Residue replacements in a minibinder against a DUF3194 protein

The target is the DUF3194 domain-containing protein from Thermogladius calderae.

Target sequence: MGLNLDNIKDDDMEEIALRVEEAIRDFIDEKARGLVEADVIVRLEKTTERVNVVIDVRLRGGVTGGALDIDTLLRDSVNVGKRKFEELICKYAKGTT

Starting minibinder: MSKEYKGVVFQVFFNGKFYEATPDENGNLVLEEKEPTIETLEMLIEMREERLRKAEEEEGEEYEYKRSLYRETIEDLKAELERKKAAQ

The predicted pose of the binder on its target:
């Protein structure tokens, strides 16, 4: 993914981060079906040459003993976050006039 | 040189473990568990401190839960940071 980082403002970054956070949380809530509660924080940081996407997920509650495949949940949530980020970032790069 | 991917870096914390995420040839993220740096731990603490400050400005029992959650996780991260500094 080749991004023009100069076209993305801080307010856009914050909006993208909140939308990615929501998508990950919604995914985990659907998959967990009440077994765990997800605390999700996403931050996007723009440096001079890159965007750093930080995804911090903590699961609370539920039974830790086998009803939920944590490793699969991790991989799937990260990819949900990636796809949502890519969807949104492309819209900002393309939709800005 | 992989200049197209250099524009985006994913860092993932999931239930207390840190991962760096890199795309494979199909674009799927491959997670590799790594030891977080001091700077990374400080960033995570700052992220949660910002959320705590916002939650402290709000009233209501729903925000009391969020404040407690953020304080607890900040303490966990600070303990990890202190252990890492001591190991240097």
């Amino acid at each position: 993914m080749g991004l023009n980082l100069d076209n993305i403002k801080d307010d856009d970054m914050e909006e993208i981060a909140l939308r990615v956070e929501e998508a990950i949380r919604d995914f985990i809530d659907e998959k967990a079906r009440g077994l765990v509660e997800a605390d999700v924080i996403v931050r996007l940081e723009k440096t001079t040459e890159r965007v750093n996407v930080v995804i911090d997920v903590r699961l609370r509650g539920g039974v830790t003993g086998g009803a939920l495949d944590i490793d699969t949940l991790l991989r799937d949530s990260v990819n949900v976050g990636k796809r949502k980020f890519e969807e949104l970032i492309c819209k900002y790069a393309k939709g800005t006039t | 040189m992989s200049k197209e991917y250099k524009g985006v870096v994913f860092q993932v914390f999931f239930n207390g473990k840190f991962y760096e995420a890199t795309p494979d040839e199909n674009g799927n993220l491959v997670l590799e568990e790594k030891e977080p740096t001091i700077e990374t731990l400080e960033m995570l603490i700052e992220m949660r401190e910002e959320r705590l400050r916002k939650a402290e400005e709000e009233e209501g029992e729903e925000y009391e839960y969020k404040r407690s959650l953020y304080r607890e996780t900040i303490e966990d991260l600070k303990a990890e940071l202190e252990r890492k500094k001591a190991a240097q």

All structures and outcomes here are computational predictions, and none has been tested by experiment.

The first candidate makes the replacement Asn15Trp in the binder and ranks lower than the starting design, which remains the reference. Asn15, in the loop after the first strand, hydrogen-bonds to the backbone of the target's Leu59. Tryptophan keeps the main-chain pairing with Val57 and reaches Ile70 but loses that bond, so a small polar side chain probably suits this spot better.

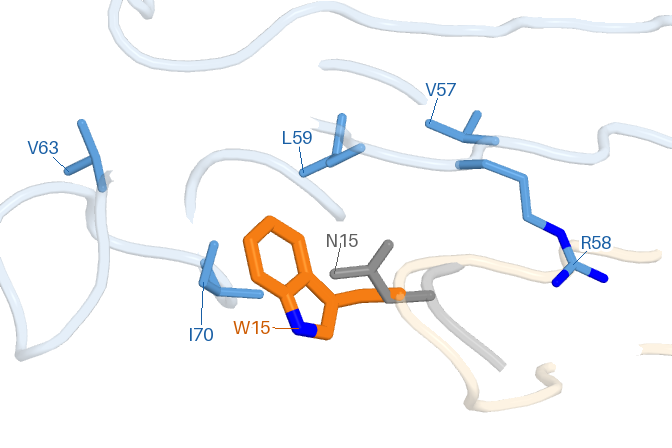
Asn15Trp near the target's Val57, Leu59 and Ile70, with the old side chain gray, the new one orange and target residues blue. Only one of the repeated predictions is pictured each time, with dashes for its possible hydrogen bonds; the text counts only contacts that most of the models share.

Val12Ala with Leu29Ile ranks far lower. Both strand residues originally rest on Val78 in a target helix. Alanine only grazes it, and isoleucine retains just Lys82. Uncovering this hydrophobic patch is a likely cause, though the blame cannot be divided between the replacements.

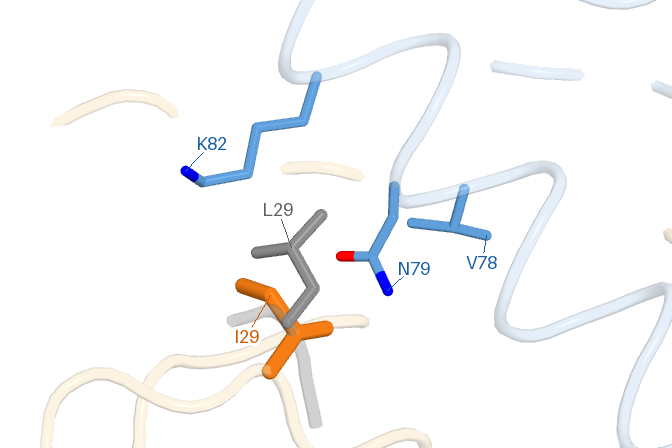
Leu29Ile beside the target's Val78, Asn79 and Lys82.

Phe14Trp plus Glu72Leu leaves the rank about unchanged. At the end of the first strand, tryptophan keeps phenylalanine's contacts with the target's Val57, Leu59, Leu73 and Leu74 and adds Ile28 and Ser77. Leucine, in the second helix, gives up a salt bridge to the target's Arg60. The effects may cancel, or both may be small.

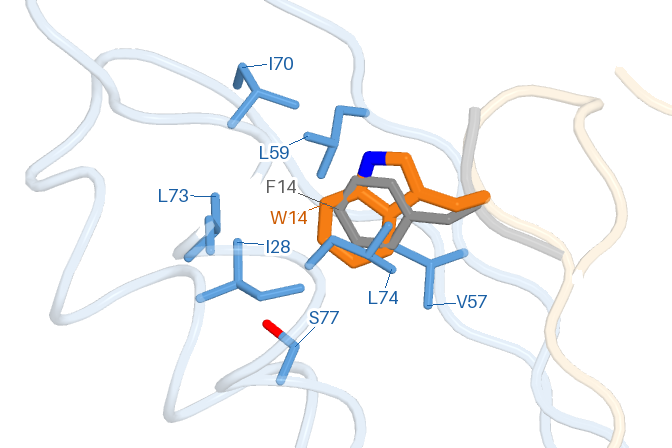
Phe14Trp among the target's Ile28, Val57, Leu59, Leu73, Leu74 and Ser77.

Lys6Gln and Asn28Thr together also rank level with the reference. Neither original residue holds a steady contact. The loop glutamine merely brushes the target's Met1 and Gly2, and the third-strand threonine stays out of the interface.

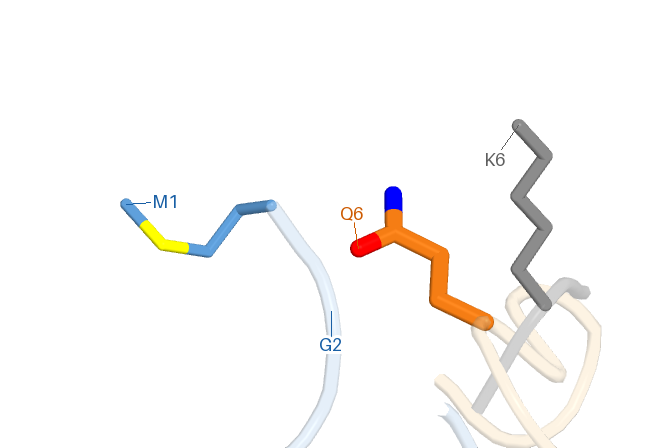
Lys6Gln near the target's Met1 and Gly2.

The candidate carrying Phe10Trp and Leu31Phe ranks higher and becomes the reference. On the first strand, Phe10 touches the target's Val53 and Lys82; the larger indole adds Ile55 and Phe85, spanning strand and helix. On the third strand, Phe31 keeps leucine's contact with the target's Val78 and trades Leu74 for Arg75. Fuller coverage of nonpolar surface plausibly explains the gain, but neither replacement can be credited alone.

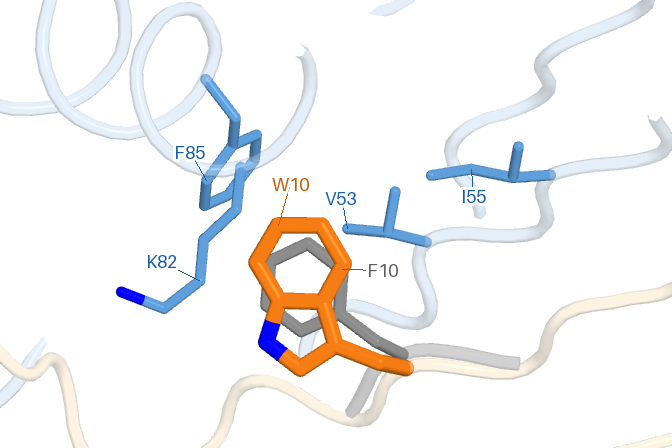
Phe10Trp with the target's Val53, Ile55, Lys82 and Phe85.

With Leu29Gln, the design ranks lower. Leu29 lies against the target's Lys82 and makes a backbone hydrogen bond to Asn79. Glutamine hardly reaches Lys82, the Asn79 bond goes, and so does the bond from the binder's Gly27 backbone to Lys82. Leucine's shape and nonpolar surface seem to help seat this strand against the helix.

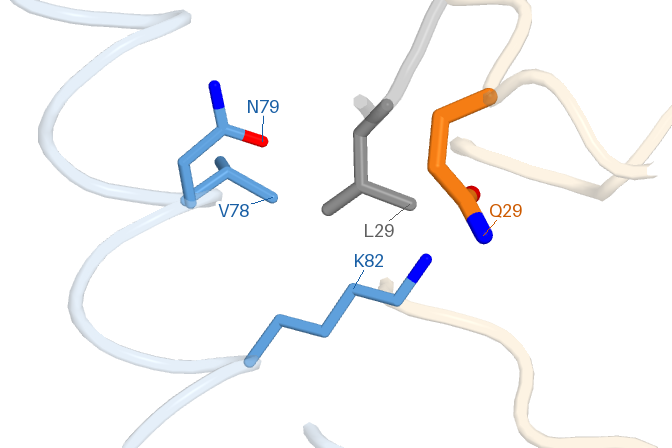
Leu29Gln alongside the target's Val78, Asn79 and Lys82.

Phe13Leu makes no appreciable difference to the rank. Either first-strand residue pairs through its backbone with the target's Ile55 and Val57 and leans on Asp56, so the ring appears dispensable.

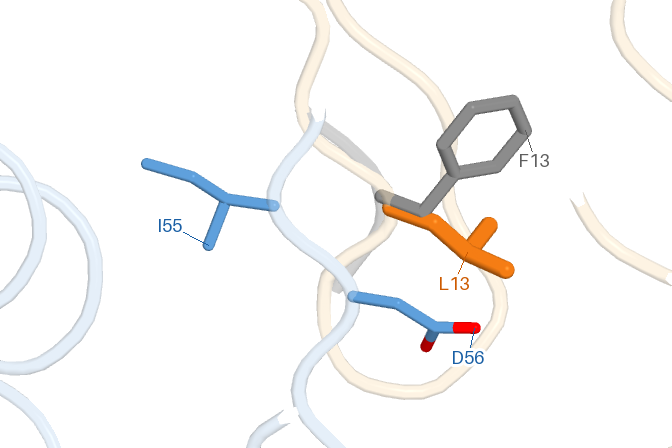
Phe13Leu next to the target's Ile55 and Asp56.

Thr73Ala ranks higher and is carried forward as the new reference. Both side chains, in the second helix, touch the target's Arg58, so the local contact does not explain the gain. Elsewhere the binder's Val12, Phe14 and Phe31 pick up the target's Ile55, Leu73 and Leu74, respectively. Alanine is smaller and favors a helix more than threonine does, which may let the binder settle more closely.

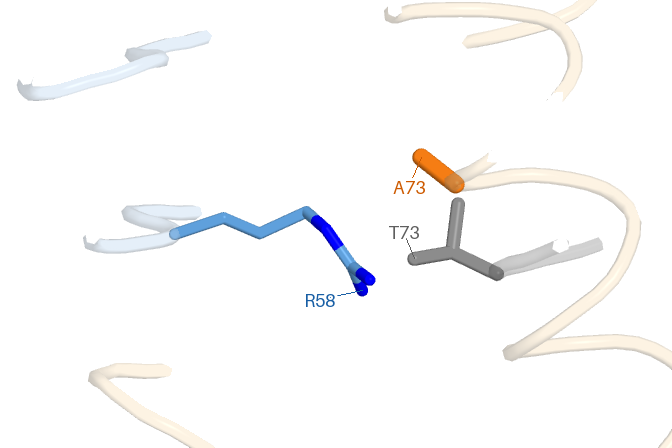
Thr73Ala opposite the target's Arg58.

Combining Gln11Trp with Val12Ile gives a lower rank. Tryptophan preserves the strand pairing with the target's Val53 and Ile55 and adds Val54, while isoleucine meets Ile55 and Val78 just as valine does. The contacts offer no explanation, although extra bulk mid-strand could crowd the interface.

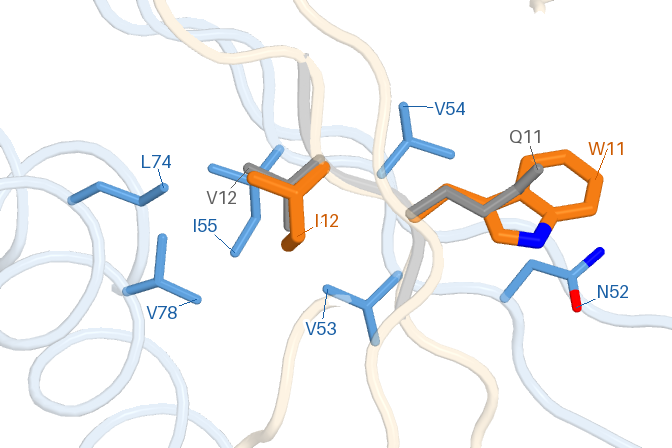
Gln11Trp and Val12Ile with the target's Asn52 through Ile55, Leu74 and Val78.

For Gly7Asp, the rank holds steady. This loop residue keeps its main-chain bond to the target's Val51, and aspartate adds a contact with Gly2 and a hydrogen bond to the Leu3 backbone. A chain end is often mobile, which may be why these bring no benefit.

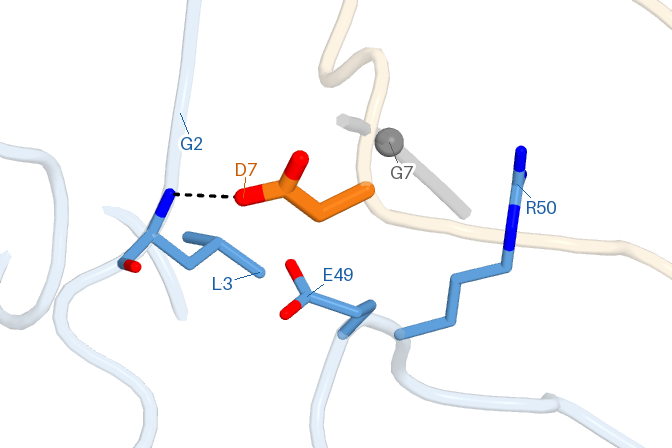
Gly7Asp near the target's Gly2, Leu3, Glu49 and Arg50.

Glu4Asn paired with Tyr70Ala ranks about the same as the reference. The loop residue leaves the target's Leu3, and alanine in the second helix loses tyrosine's contact with Ile41. Meanwhile the binder's Lys3 backbone gains hydrogen bonds to the target's Lys82 and Glu86. Either the lost contacts are minor or the new ones compensate.

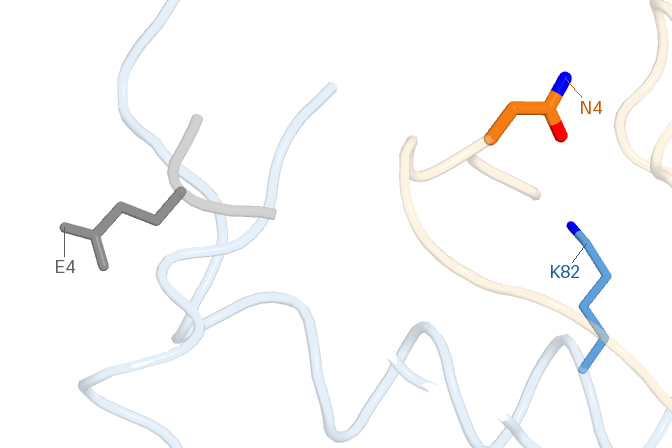
Glu4Asn near the target's Lys82, with the old binder laid onto the new pose.

Glu39Lys ranks neither higher nor lower. This first-helix position makes no lasting contact with either charge, which probably explains the indifference.

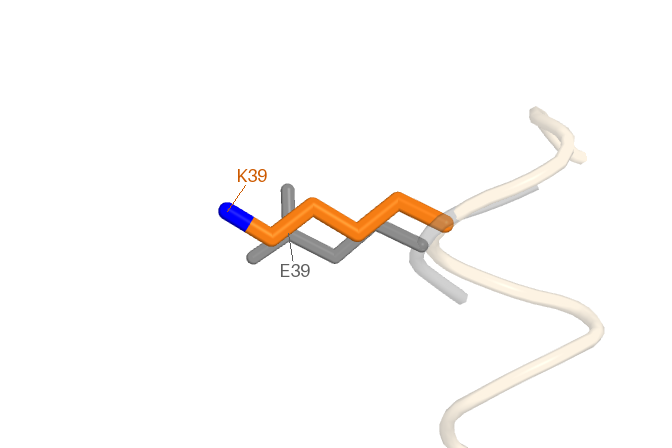
Glu39Lys, with no target residue close enough to draw.

Gly7Asp returns alongside Gln11Lys, and the rank stays about where it is. Aspartate repeats its contacts with the target's N-terminus, and lysine keeps the backbone pairing with Val53 and Ile55, though the binder's Val9 slips off Arg50. Since Gly7Asp is neutral alone, position 11 seems to accept another flexible polar residue.

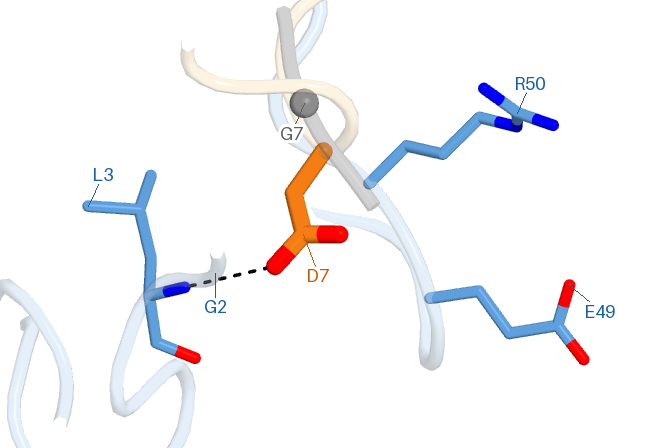
Gly7Asp with the target's Gly2, Leu3, Glu49 and Arg50.

A candidate with Phe14Thr and Glu72Gln ranks far lower. Threonine keeps the target's Leu74 but loses Val57, Leu59 and Leu73, and the binder's Tyr19 and Phe31 also leave Leu74. Glutamine forfeits the Arg60 salt bridge. That bridge disappears without net cost in the earlier Glu72Leu candidate, so suspicion falls on the small polar threonine in a hydrophobic pocket, though it is not tested alone.

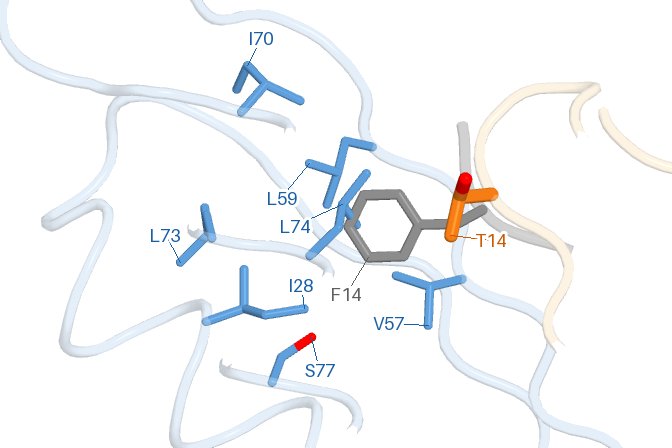
Phe14Thr amid the target's Val57, Leu59, Leu73 and Leu74.

Met1Phe with Val9Ala produces no real shift in rank. Binder position 1 has no stable contact either way. Alanine drops valine's contact with the target's Arg50 but keeps the strand pairing with Val51 and Val53, which appears to be this position's main job.

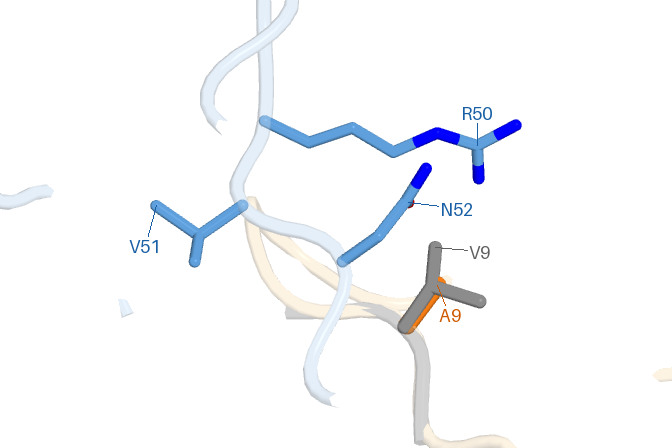
Val9Ala beside the target's Arg50, Val51 and Asn52.

Met47Ala ranks lower. From the first helix, methionine stretches across Ile41, Arg43 and Val54 on the target's sheet, whereas alanine reaches only Arg43. The binder's Phe14 also loses much of its pocket. A long, flexible nonpolar side chain seems to fill this space and may steady the whole pose.

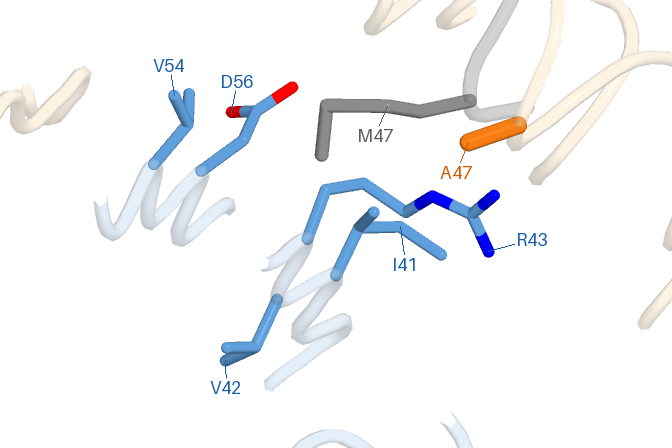
Met47Ala over the target's Ile41, Arg43 and Val54.

When Trp10Leu is joined by Met47Tyr, the design ranks far lower. Leucine gives up the target's Ile55 and Phe85. Tyrosine keeps Ile41 and Arg43 and hydrogen-bonds to the Val42 backbone, but like alanine it misses Val54. The binder's Gly27 and Leu29 lose their hydrogen bonds, and its Glu50 loses a salt bridge to Arg43. Poorer packing at both sites may contribute, in unknown shares.

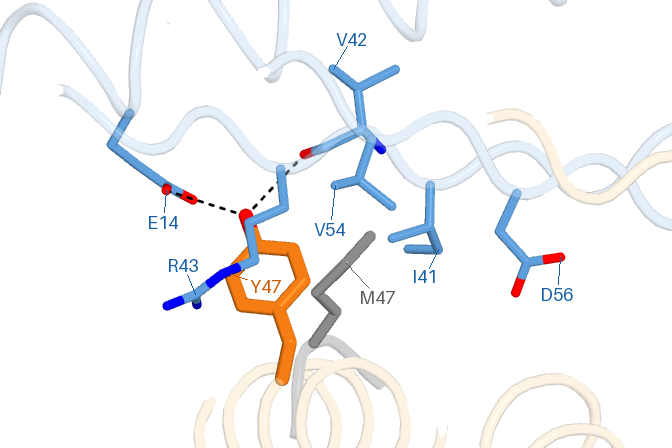
Met47Tyr near the target's Ile41, Val42, Arg43 and Val54.

A lower rank follows Arg48Tyr. This first-helix arginine forms salt bridges with the target's Asp39 and Asp56, despite lying near the like-charged Arg58. Tyrosine still touches Ile41 and hydrogen-bonds to Asp56 and Arg58, but neutral bonds apparently cannot substitute for charge pairing here.

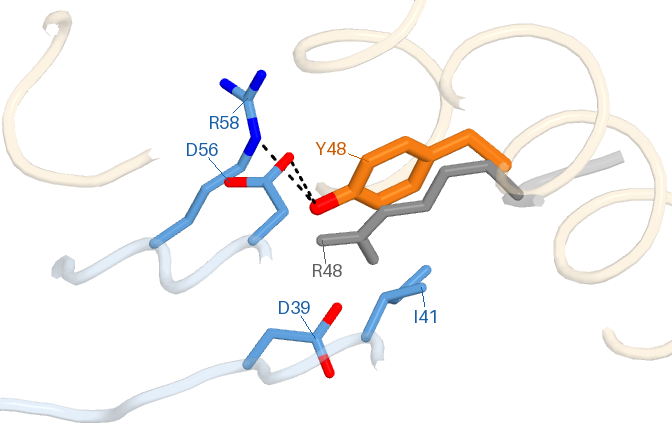
Arg48Tyr among the target's Asp39, Ile41, Asp56 and Arg58.

Phe14Leu ranks on a par with the reference. Leucine retains only the target's Leu74, much as threonine does, so its own contacts do not explain the different outcomes. The binder's Asn15 does regain its bond to the Leu59 backbone. Taking tryptophan into account too, position 14 seems to need a sizeable hydrophobic residue, aromatic or not.

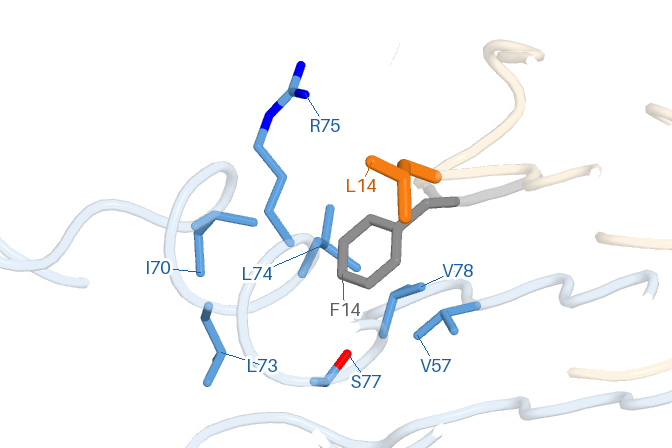
Phe14Leu with the target's Val57, Leu73, Leu74 and Val78.

The best design overall carries Phe10Trp, Leu31Phe and Thr73Ala. It ranks higher than the start, and its interface is predicted with confidence.

Final minibinder: MSKEYKGVVWQVFFNGKFYEATPDENGNLVFEEKEPTIETLEMLIEMREERLRKAEEEEGEEYEYKRSLYREAIEDLKAELERKKAAQ

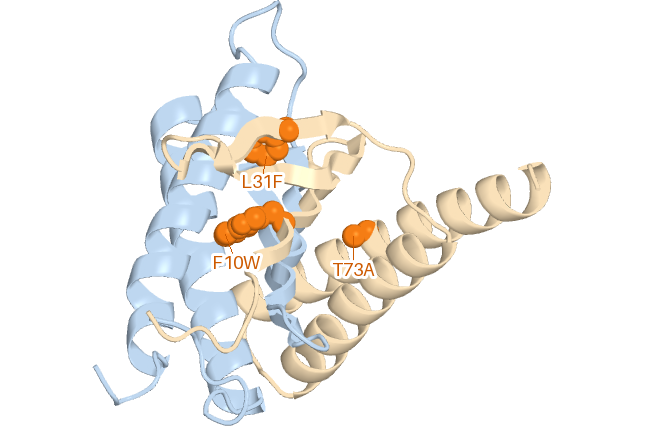
The final complex, with the target pale blue, the binder pale orange and side chains that differ from the start as orange spheres.

The predictions favor a binder that extends the target's sheet, pairing its own residues 7 to 15 with the target's Val51 to Val57, and covers the neighboring helix with hydrophobic side chains. On the binder, that means Trp10 and Phe31, which are favored as a pair, along with Val12, Leu29 and a sizeable nonpolar residue at 14. Asn15 suits the end of the strand. From the binder's helices, the preferred residues are Met47 over the target's Ile41 and Val54, Arg48 between its Asp39 and Asp56, and a small Ala73 against its Arg58.

Binder positions 1, 6, 7, 9, 13, 28 and 39 tolerate the replacements tried. The predictions argue against tryptophan at 15, glutamine at 29, shortening Met47 and removing the charge of Arg48. On the evidence of paired replacements only, they also discourage shrinking residues 10 or 12, enlarging 11 and 12 together, and placing a small polar residue at 14.